The binder covers a surface where several β-strands meet short helical turns, with aromatic and aliphatic side chains in the middle and polar groups around the rim. This surface belongs to a DUF4426 domain-containing protein from Gammaproteobacteria, and the binder is a helical miniprotein of 63 residues. Nothing here is measured: structures and outcomes alike are computed predictions.

Target sequence: MRKLSLMLKGVMILAVFLMQPAQAEQKKTLGNWDIHYIAFNSTFLTPDVARAANLSRNKTNAIINISVLDSQSQQAQQVVISGIARNLLGQQRELTFREIKDGDAIYYIAVMPFRNEEQFRFSLDIRQGNQRQQLNFDQKLYTE

Starting binder: MSNIEKIKIYLEKRDDPKGYELLKNALKELLPDYSDEEIDEMIKEAKSLTGYIKLIAKIQQKQ

Co-folded model of the target and the binder:
């Protein structure tokens, strides 16, 4: 009994080390902010989720979702976001972000058209008062 | 029908017990490193927009 309980505790500790949540979430820490970012095909939204967020589902439209947390308190931050997405051919799309509150969470969502297997570099300017950060990330998008 | 398209359909039906089981099985196939309990928690958390976005991120990493 005692040896089995010790083995179970050892397995739990190992499982925690093998769980790497950063790999499941795209996040960058810039200044005092943890910035969570994702771009995905709008058809991943169910009708209920799309309706709640006032978003349309379209296999050639992507959703860009940004949330900004204070790195220490993890409290959601209200910010101003602007920027562009650029594909591999150098074509640019300006992004217009809308704020959405979900409980204590704050999201910034933009909608962007894309073609199957198109790759984008996102270049976003994020500001709050005197704080300013530049967020860059890449994403390849699929219409399926 | 691709595994991704199946997951999108099953997400719409997750409140039905059969739809939930289909969703769970498809997620286990896509995300074999997660336990049954972890998959159940992902589905439960996906009722909020926050949890839903996290689930999409995991699914998209497998494309």
């Amino acid at each position: 009994m005692r040896k089995l309980s010790l083995m179970l505790k050892g397995v739990m500790i190992l499982a925690v080390f093998l769980m790497q949540p950063a790999q499941a979430e795209q996040k960058k820490t810039l200044g005092n902010w943890d910035i969570h970012y994702i771009a995905f095909n709008s058809t991943f939204l169910t009708p209920d989720v799309a309706r709640a967020a006032n978003l349309s589902r379209n296999k050639t439209n992507a959703i860009i979702n940004i949330s900004v947390l204070d790195s220490q308190s993890q409290q959601a931050q209200q910010v101003v976001i602007s920027g562009i997405a650029r594909n591999l051919l150098g074509q640019q799309r300006e992004l217009t972000f809308r704020e959405i509150k979900d409980g204590d969470a704050i999201y910034y969502i933009a909608v962007m058209p894309f073609r199957n297997e198109e790759q984008f570099r996102f270049s976003l300017d994020i500001r709050q008062g005197n704080q300013r950060q530049q967020l860059n990330f890449d994403q390849k998008l699929y219409t399926e | 029908m691709s595994n991704i398209e199946k997951i999108k359909i099953y997400l719409e039906k997750r409140d039905d017990p059969k739809g939930y089981e289909l969703l769970k099985n498809a997620l286990k196939e896509l995300l074999p490193d997660y336990s049954d309990e972890e998959i159940d928690e992902m589905i439960k958390e996906a009722k909020s927009l926050t949890g839903y976005i996290k689930l999409i991120a995991k699914i998209q990493q497998k494309q």

Every substitution is in the binder. Each mutant is made from, and compared with, the best design so far, called the parent.

## Mutant 1: position 11

In p.Leu11Arg, arginine replaces a helix 1 leucine that grazes target Phe44 and Thr46. Predicted affinity is lower. The mutant cannot be placed reliably on the target; possibly a long, charged side chain suits the edge of this hydrophobic patch poorly.

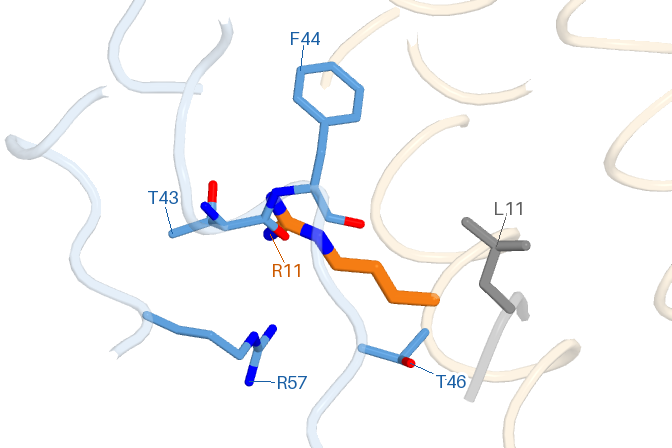
The p.Leu11Arg mutant laid onto the parent's pose, with the old side chain gray, the new one orange, and target Thr43, Phe44, Thr46 and Arg57 blue. Dashes in these pictures mark polar contacts in a single prediction; the text goes by what most predictions agree on, which may be fewer bonds.

## Mutant 2: position 11

The same leucine, at the fringe of target Phe44 and Thr46, becomes a neutral amide in p.Leu11Gln. This is predicted to diminish binding, and the pose is uncertain. Since arginine and glutamine both fall short, lost hydrophobicity is a likelier cause than charge alone.

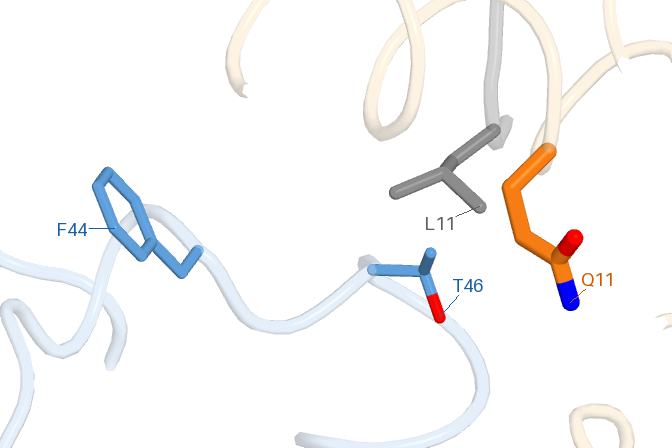
The p.Leu11Gln substitution beside target Phe44 and Thr46.

## Mutant 3: positions 4 and 49

The pair p.Ile4Gln + p.Leu49Asn replaces an isoleucine resting on target Phe44 and a helix 4 leucine that lies against target Tyr107 and hydrogen-bonds through its backbone to target Asp102. The calculation strongly disfavors it. No dependable complex emerges; lost nonpolar packing may be responsible, at either site or both.

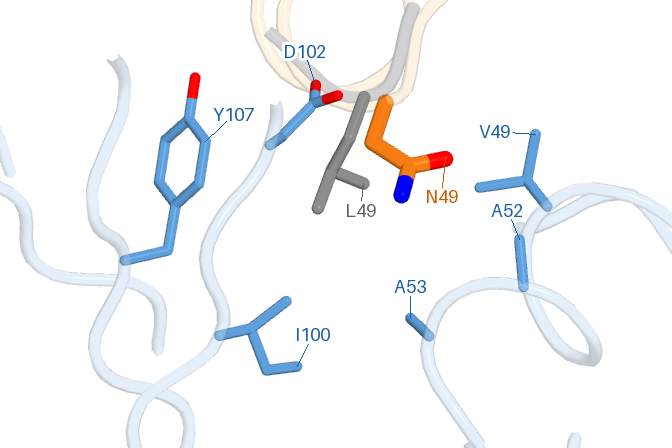
The p.Leu49Asn substitution laid onto the parent's pose, near target Val49, Asp102 and Tyr107.

## Mutant 4: position 4

With p.Ile4Thr, the helix 1 isoleucine on target Phe44 becomes smaller and more polar. Predicted affinity is essentially unchanged, and the parent stays. Threonine, also β-branched, still meets the ring, which may explain the tolerance. Elsewhere, binder Gln60 trades target Phe40 and Gln139 for Gln26 and Ile38.

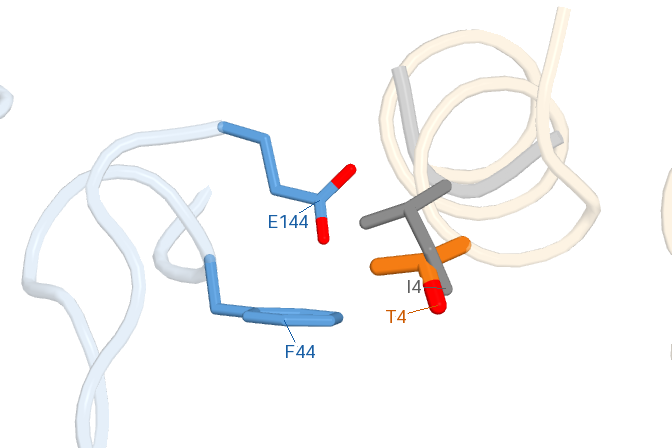
The p.Ile4Thr substitution with target Phe44 and Glu144.

## Mutant 5: position 57

The substitution p.Ala57Gln lengthens a helix 4 residue that just reaches target Ile38. The predicted effect is negative. Glutamine packs against that isoleucine, but binder Leu49, Gln60 and Gln63 lose contacts with target Tyr107, Gln139 and Tyr142, respectively. The added bulk may shift the helix in this parent.

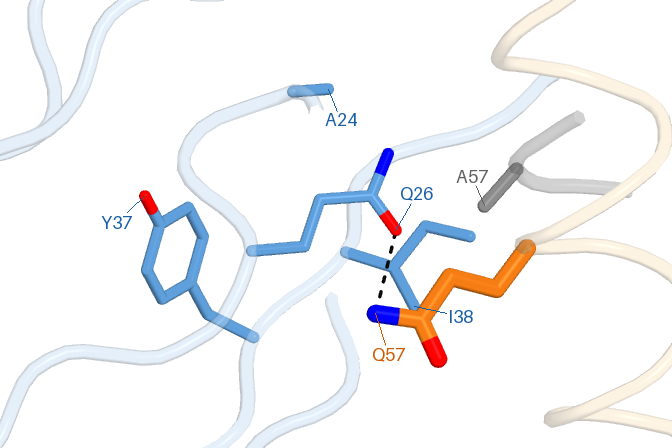
The p.Ala57Gln substitution near target Ala24, Gln26, Tyr37 and Ile38.

## Mutant 6: positions 12 and 52

In p.Glu12Lys + p.Tyr52Arg, the original helix 1 glutamate touches target Thr46 and Pro47 and forms a salt bridge with target Arg57. The helix 4 tyrosine hydrogen-bonds to the target backbone at Phe44 and Thr46 and lies against target Leu45, Thr46 and Val49. Predicted affinity is far lower, with no trustworthy pose. Repulsion from target Arg57 and charge in a nonpolar site are both plausible causes.

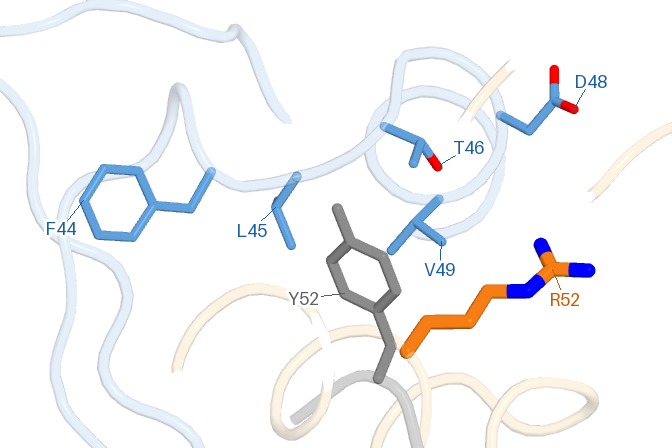
The p.Tyr52Arg substitution among target Phe44, Leu45, Thr46, Asp48 and Val49.

## Mutant 7: position 56

The helix 4 isoleucine replaced in p.Ile56Thr spans target Phe40 and Phe44. The mutant is expected to be a weaker binder. Its placement is unresolved, but threonine probably offers these rings too little nonpolar surface, and burying a hydroxyl is costly.

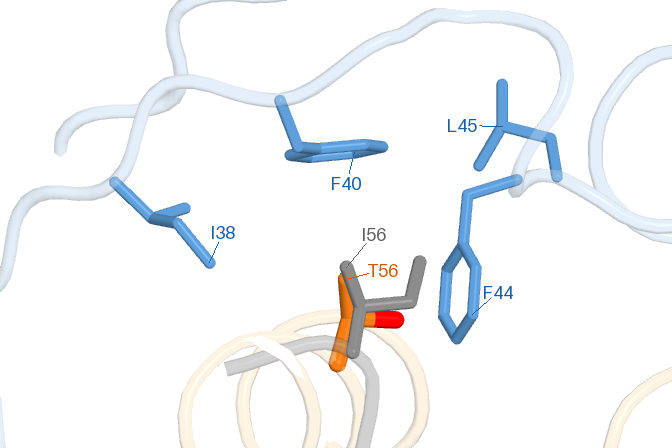
The p.Ile56Thr substitution with target Ile38, Phe40, Phe44 and Leu45.

## Mutant 8: positions 53 and 60

Both helix 4 residues changed in p.Ile53Gln + p.Gln60Asn rest on target Phe40, and the original glutamine also hydrogen-bonds to target Gln139 and the backbone of target Ala39. The predicted effect is strongly negative. No clear pose results. Polarity at binder position 53 and shorter reach at 60 could each contribute.

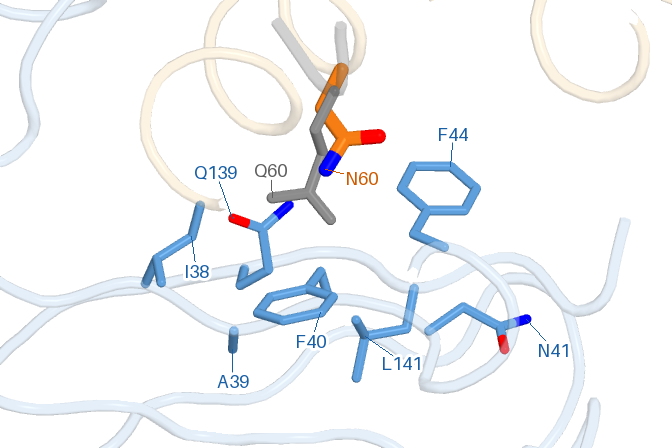
The p.Gln60Asn substitution near target Ala39, Phe40 and Gln139.

## Mutant 9: positions 12 and 58

The pair p.Glu12Lys + p.Lys58Phe reverses the charge facing target Arg57 and replaces a helix 4 lysine that has no lasting target contact. It is predicted to diminish binding. The complex is poorly defined; charge repulsion is a reasonable guess, although the phenylalanine cannot be excluded.

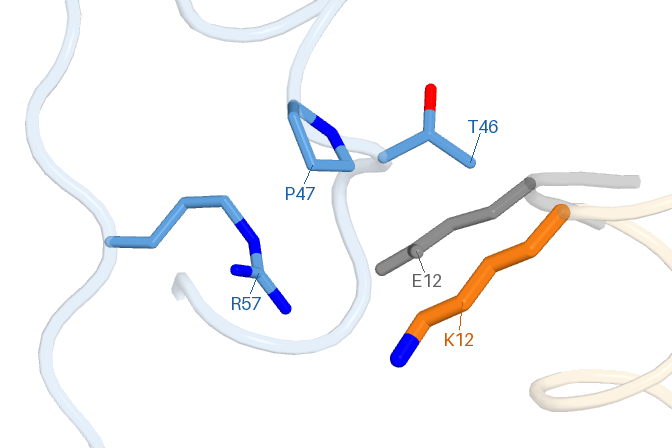
The p.Glu12Lys substitution beside target Thr46, Pro47 and Arg57.

## Mutant 10: position 63

At the binder's C-terminus, p.Gln63Arg replaces a glutamine lying against target Tyr142. The predicted effect is neutral, so the parent is retained. Arginine keeps that packing and hydrogen-bonds to the backbone of target Glu144, perhaps gaining little because water competes at a chain end.

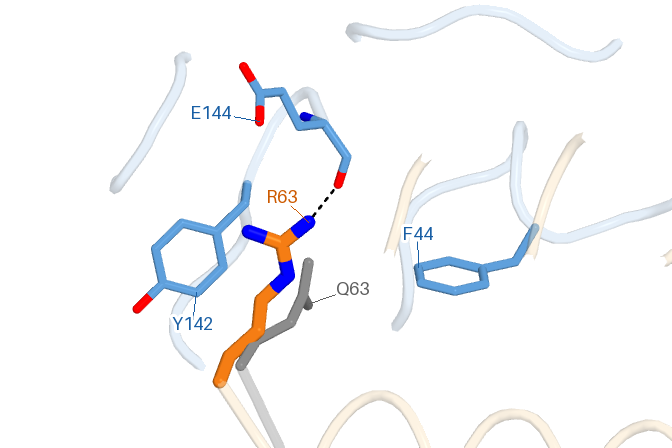
The p.Gln63Arg substitution with target Phe44, Tyr142 and Glu144.

## Mutant 11: positions 12 and 52

In p.Glu12Ala + p.Tyr52Asn, smaller residues replace the glutamate paired with target Arg57 and the tyrosine bonded to the target backbone at Phe44 and Thr46. Predicted affinity is far higher, and this mutant becomes the parent.

Binder Asn52 preserves those backbone bonds and the packing on target Leu45 and Val49. Binder Ala12 gives up the salt bridge but still touches target Pro47, while binder Leu11 and Leu49 gain packing on target Thr46 and Val49, respectively. Smaller side chains may let the helices settle closer, though neither substitution can be credited alone.

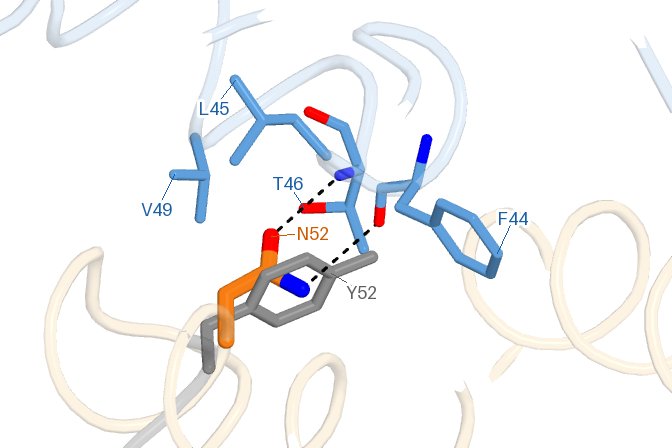
The p.Tyr52Asn substitution among target Phe44, Leu45, Thr46 and Val49.

## Mutant 12: positions 50 and 57

On helix 4, p.Thr50Ser + p.Ala57Ser changes a threonine hydrogen-bonded to target Asp102 and Tyr107 and an alanine skimming target Ala24 and Ile38. The calculation favors the pair, and both are carried forward.

Neither serine makes much contact. However, the backbones of binder Lys8 and Ala46 gain hydrogen bonds to target Arg57 and Thr46, respectively, and binder Ile53 reaches target Ile38, while binder Leu11 and Ala12 lose some packing. The benefit may come from a reseating of the whole binder.

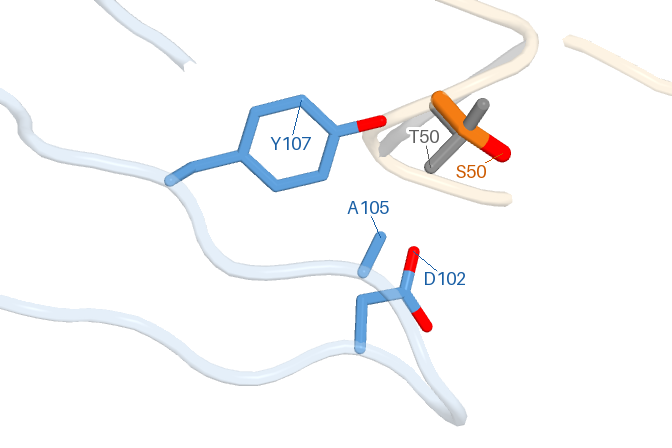
The p.Thr50Ser substitution near target Asp102, Ala105 and Tyr107.

## Mutant 13: positions 12 and 52

The pair p.Ala12Lys + p.Asn52Tyr enlarges an alanine grazing target Pro47 and Arg57 and the asparagine bonded to the target backbone at Phe44 and Thr46. The mutant is expected to be a much weaker binder. It finds no settled pose, consistent with crowding, charge repulsion or both.

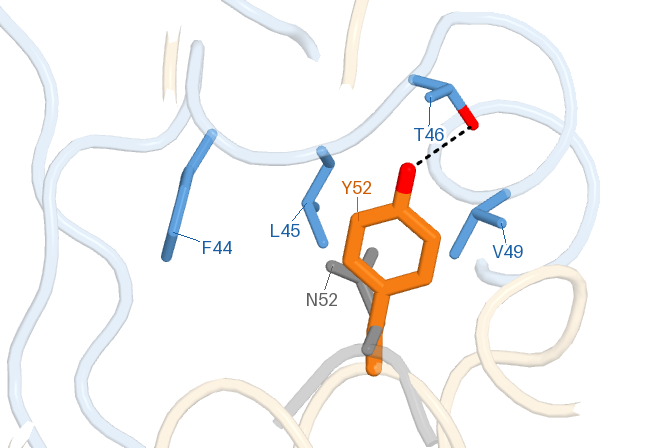
The p.Asn52Tyr substitution with target Phe44, Leu45, Thr46 and Val49.

## Mutant 14: position 12

In p.Ala12Gln, only the alanine near target Pro47 and Arg57 changes. Predicted affinity is lower. Glutamine packs against the proline, but among other shifts, binder Lys8 loses its backbone bond to target Arg57 and binder Leu11 its packing on target Phe44. This suggests that a small residue fits better here.

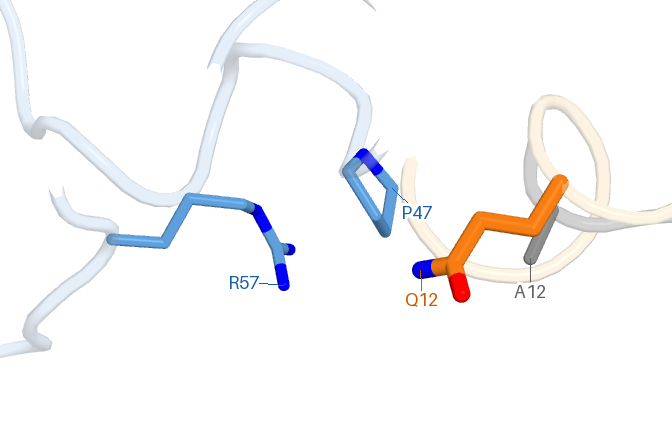
The p.Ala12Gln substitution beside target Pro47 and Arg57, with the parent laid onto the new pose.

## Mutant 15: position 14

The loop arginine replaced in p.Arg14Tyr touches target Thr46 and forms a salt bridge with target Asp48. The substitution is predicted to boost binding and joins the parent. Tyrosine hydrogen-bonds to that aspartate and covers target Pro47 as well as Thr46. Aromatic rings pack well against proline, which may outweigh the lost ion pair.

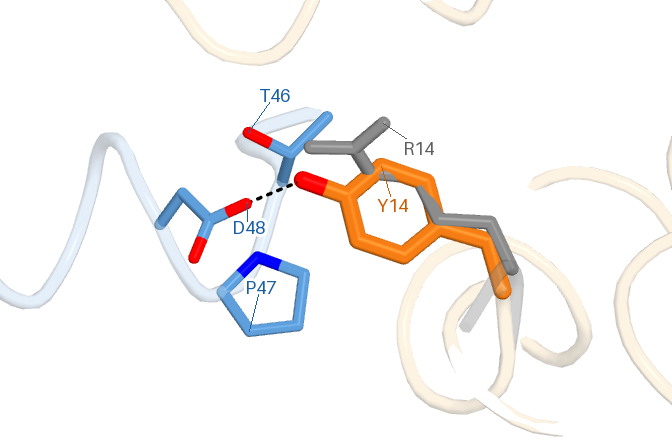
The p.Arg14Tyr substitution with target Thr46, Pro47 and Asp48.

## Mutant 16: position 49

With p.Leu49Phe, a ring replaces the leucine lying on target Val49 and Tyr107. Predicted affinity is about the same, and leucine stays. Phenylalanine additionally reaches target Asn65 and Ile109; the contacts do not explain why this brings no gain.

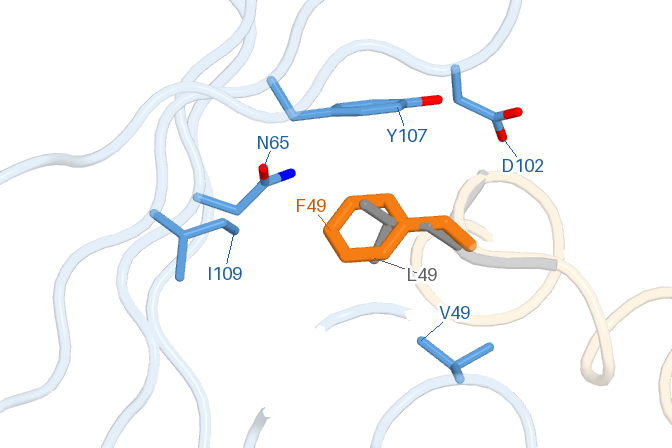
The p.Leu49Phe substitution among target Val49, Asn65, Asp102, Tyr107 and Ile109.

## Mutant 17: position 58

The substitution p.Lys58Met removes the charge from a residue that brushes target Pro21. The calculation shows no clear preference, leaving the parent in place. Methionine makes no persistent target contact, so this position probably contributes little to the interface.

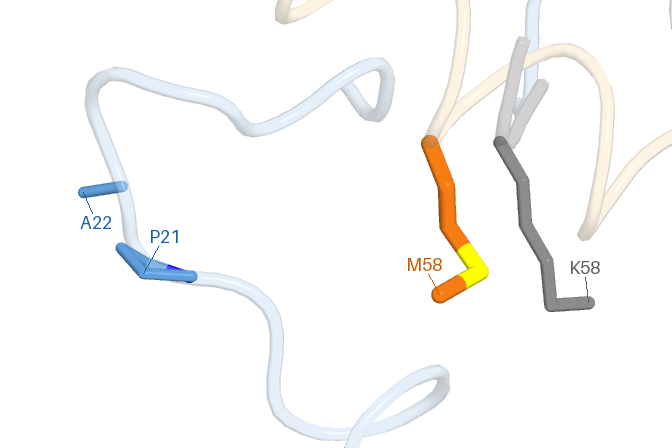
The p.Lys58Met substitution near target Pro21 and Ala22.

## Mutant 18: positions 46 and 57

In p.Ala46Ser + p.Ser57Gln, the original helix 3 alanine bonds through its backbone to target Thr46, and the original serine skims target Gln23, Ala24 and Ile38. The predicted effect is neutral, and neither is kept. The backbone bond persists, binder Gln57 meets target Ile38, and binder Gln60 bonds to target Gln26. Glutamine at 57 is disfavored in mutant 5, so its effect seems to depend on context.

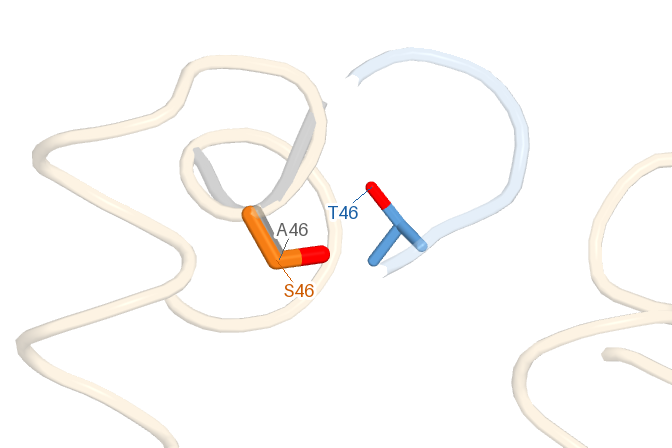
The p.Ala46Ser substitution beside target Thr46.

## Mutant 19: positions 52 and 57

The pair p.Asn52Ile + p.Ser57Leu replaces the asparagine bonded to the target backbone and the serine near target Ile38. It is disfavored by the calculation. Binder Leu57 packs against target Gln26 and Ile38, while binder Ile52 retains target Leu45 and Val49 but cannot make asparagine's hydrogen bonds. Their loss is a likely cause, although the leucine may share responsibility.

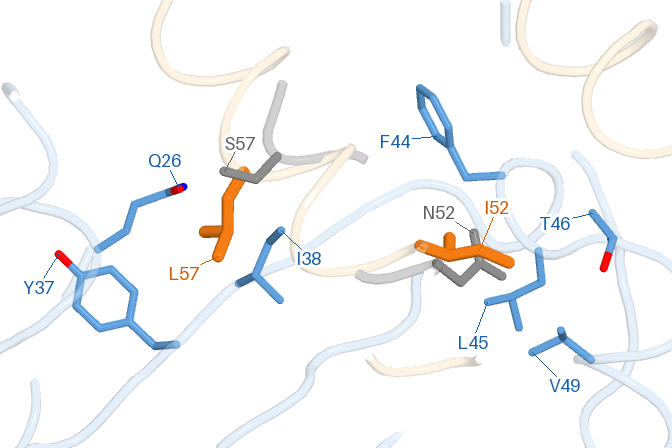
The pair p.Asn52Ile + p.Ser57Leu with target Gln26, Ile38, Phe44, Leu45, Thr46 and Val49.

## The resulting design

The best design overall is mutant 15, which carries p.Glu12Ala + p.Arg14Tyr + p.Thr50Ser + p.Tyr52Asn + p.Ala57Ser. Its predicted affinity is far higher than that of the starting binder, and its interface is modelled with confidence.

Final binder: MSNIEKIKIYLAKYDDPKGYELLKNALKELLPDYSDEEIDEMIKEAKSLSGNIKLISKIQQKQ

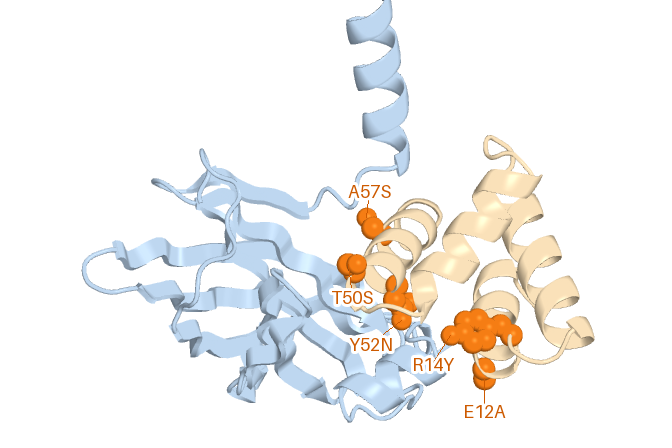
The whole final complex, with the target pale blue, the binder pale orange, and side chains that differ from the start as orange spheres.

The predictions favor a hydrophobic core in which binder Ile53 and Ile56 cover target Ile38 and Phe40, while binder Ile4, Leu11, Ile56 and Ile59 surround target Phe44. Binder position 4 tolerates threonine, and position 49 accepts leucine or phenylalanine against target Val49 and Tyr107.

Beside this core, they favor a compact hydrogen-bonding residue at binder position 52, with asparagine engaging the target backbone at Phe44 and Thr46, together with alanine at binder position 12. Tyrosine at binder position 14 suits target Thr46, Pro47 and Asp48, and serines at binder positions 50 and 57 are favored as a pair.

In the binder, the predictions argue against polar residues at 11 and 56 and against glutamine in place of alanine at 12. On the evidence of paired substitutions only, they also discourage lysine at 12, arginine, tyrosine or isoleucine at 52, amides at 49 and 53, and a shorter amide at 60. Added contacts and salt bridges do not guarantee higher predicted affinity; this surface appears to reward side chains that let the core and the backbone hydrogen bonds fit at the same time.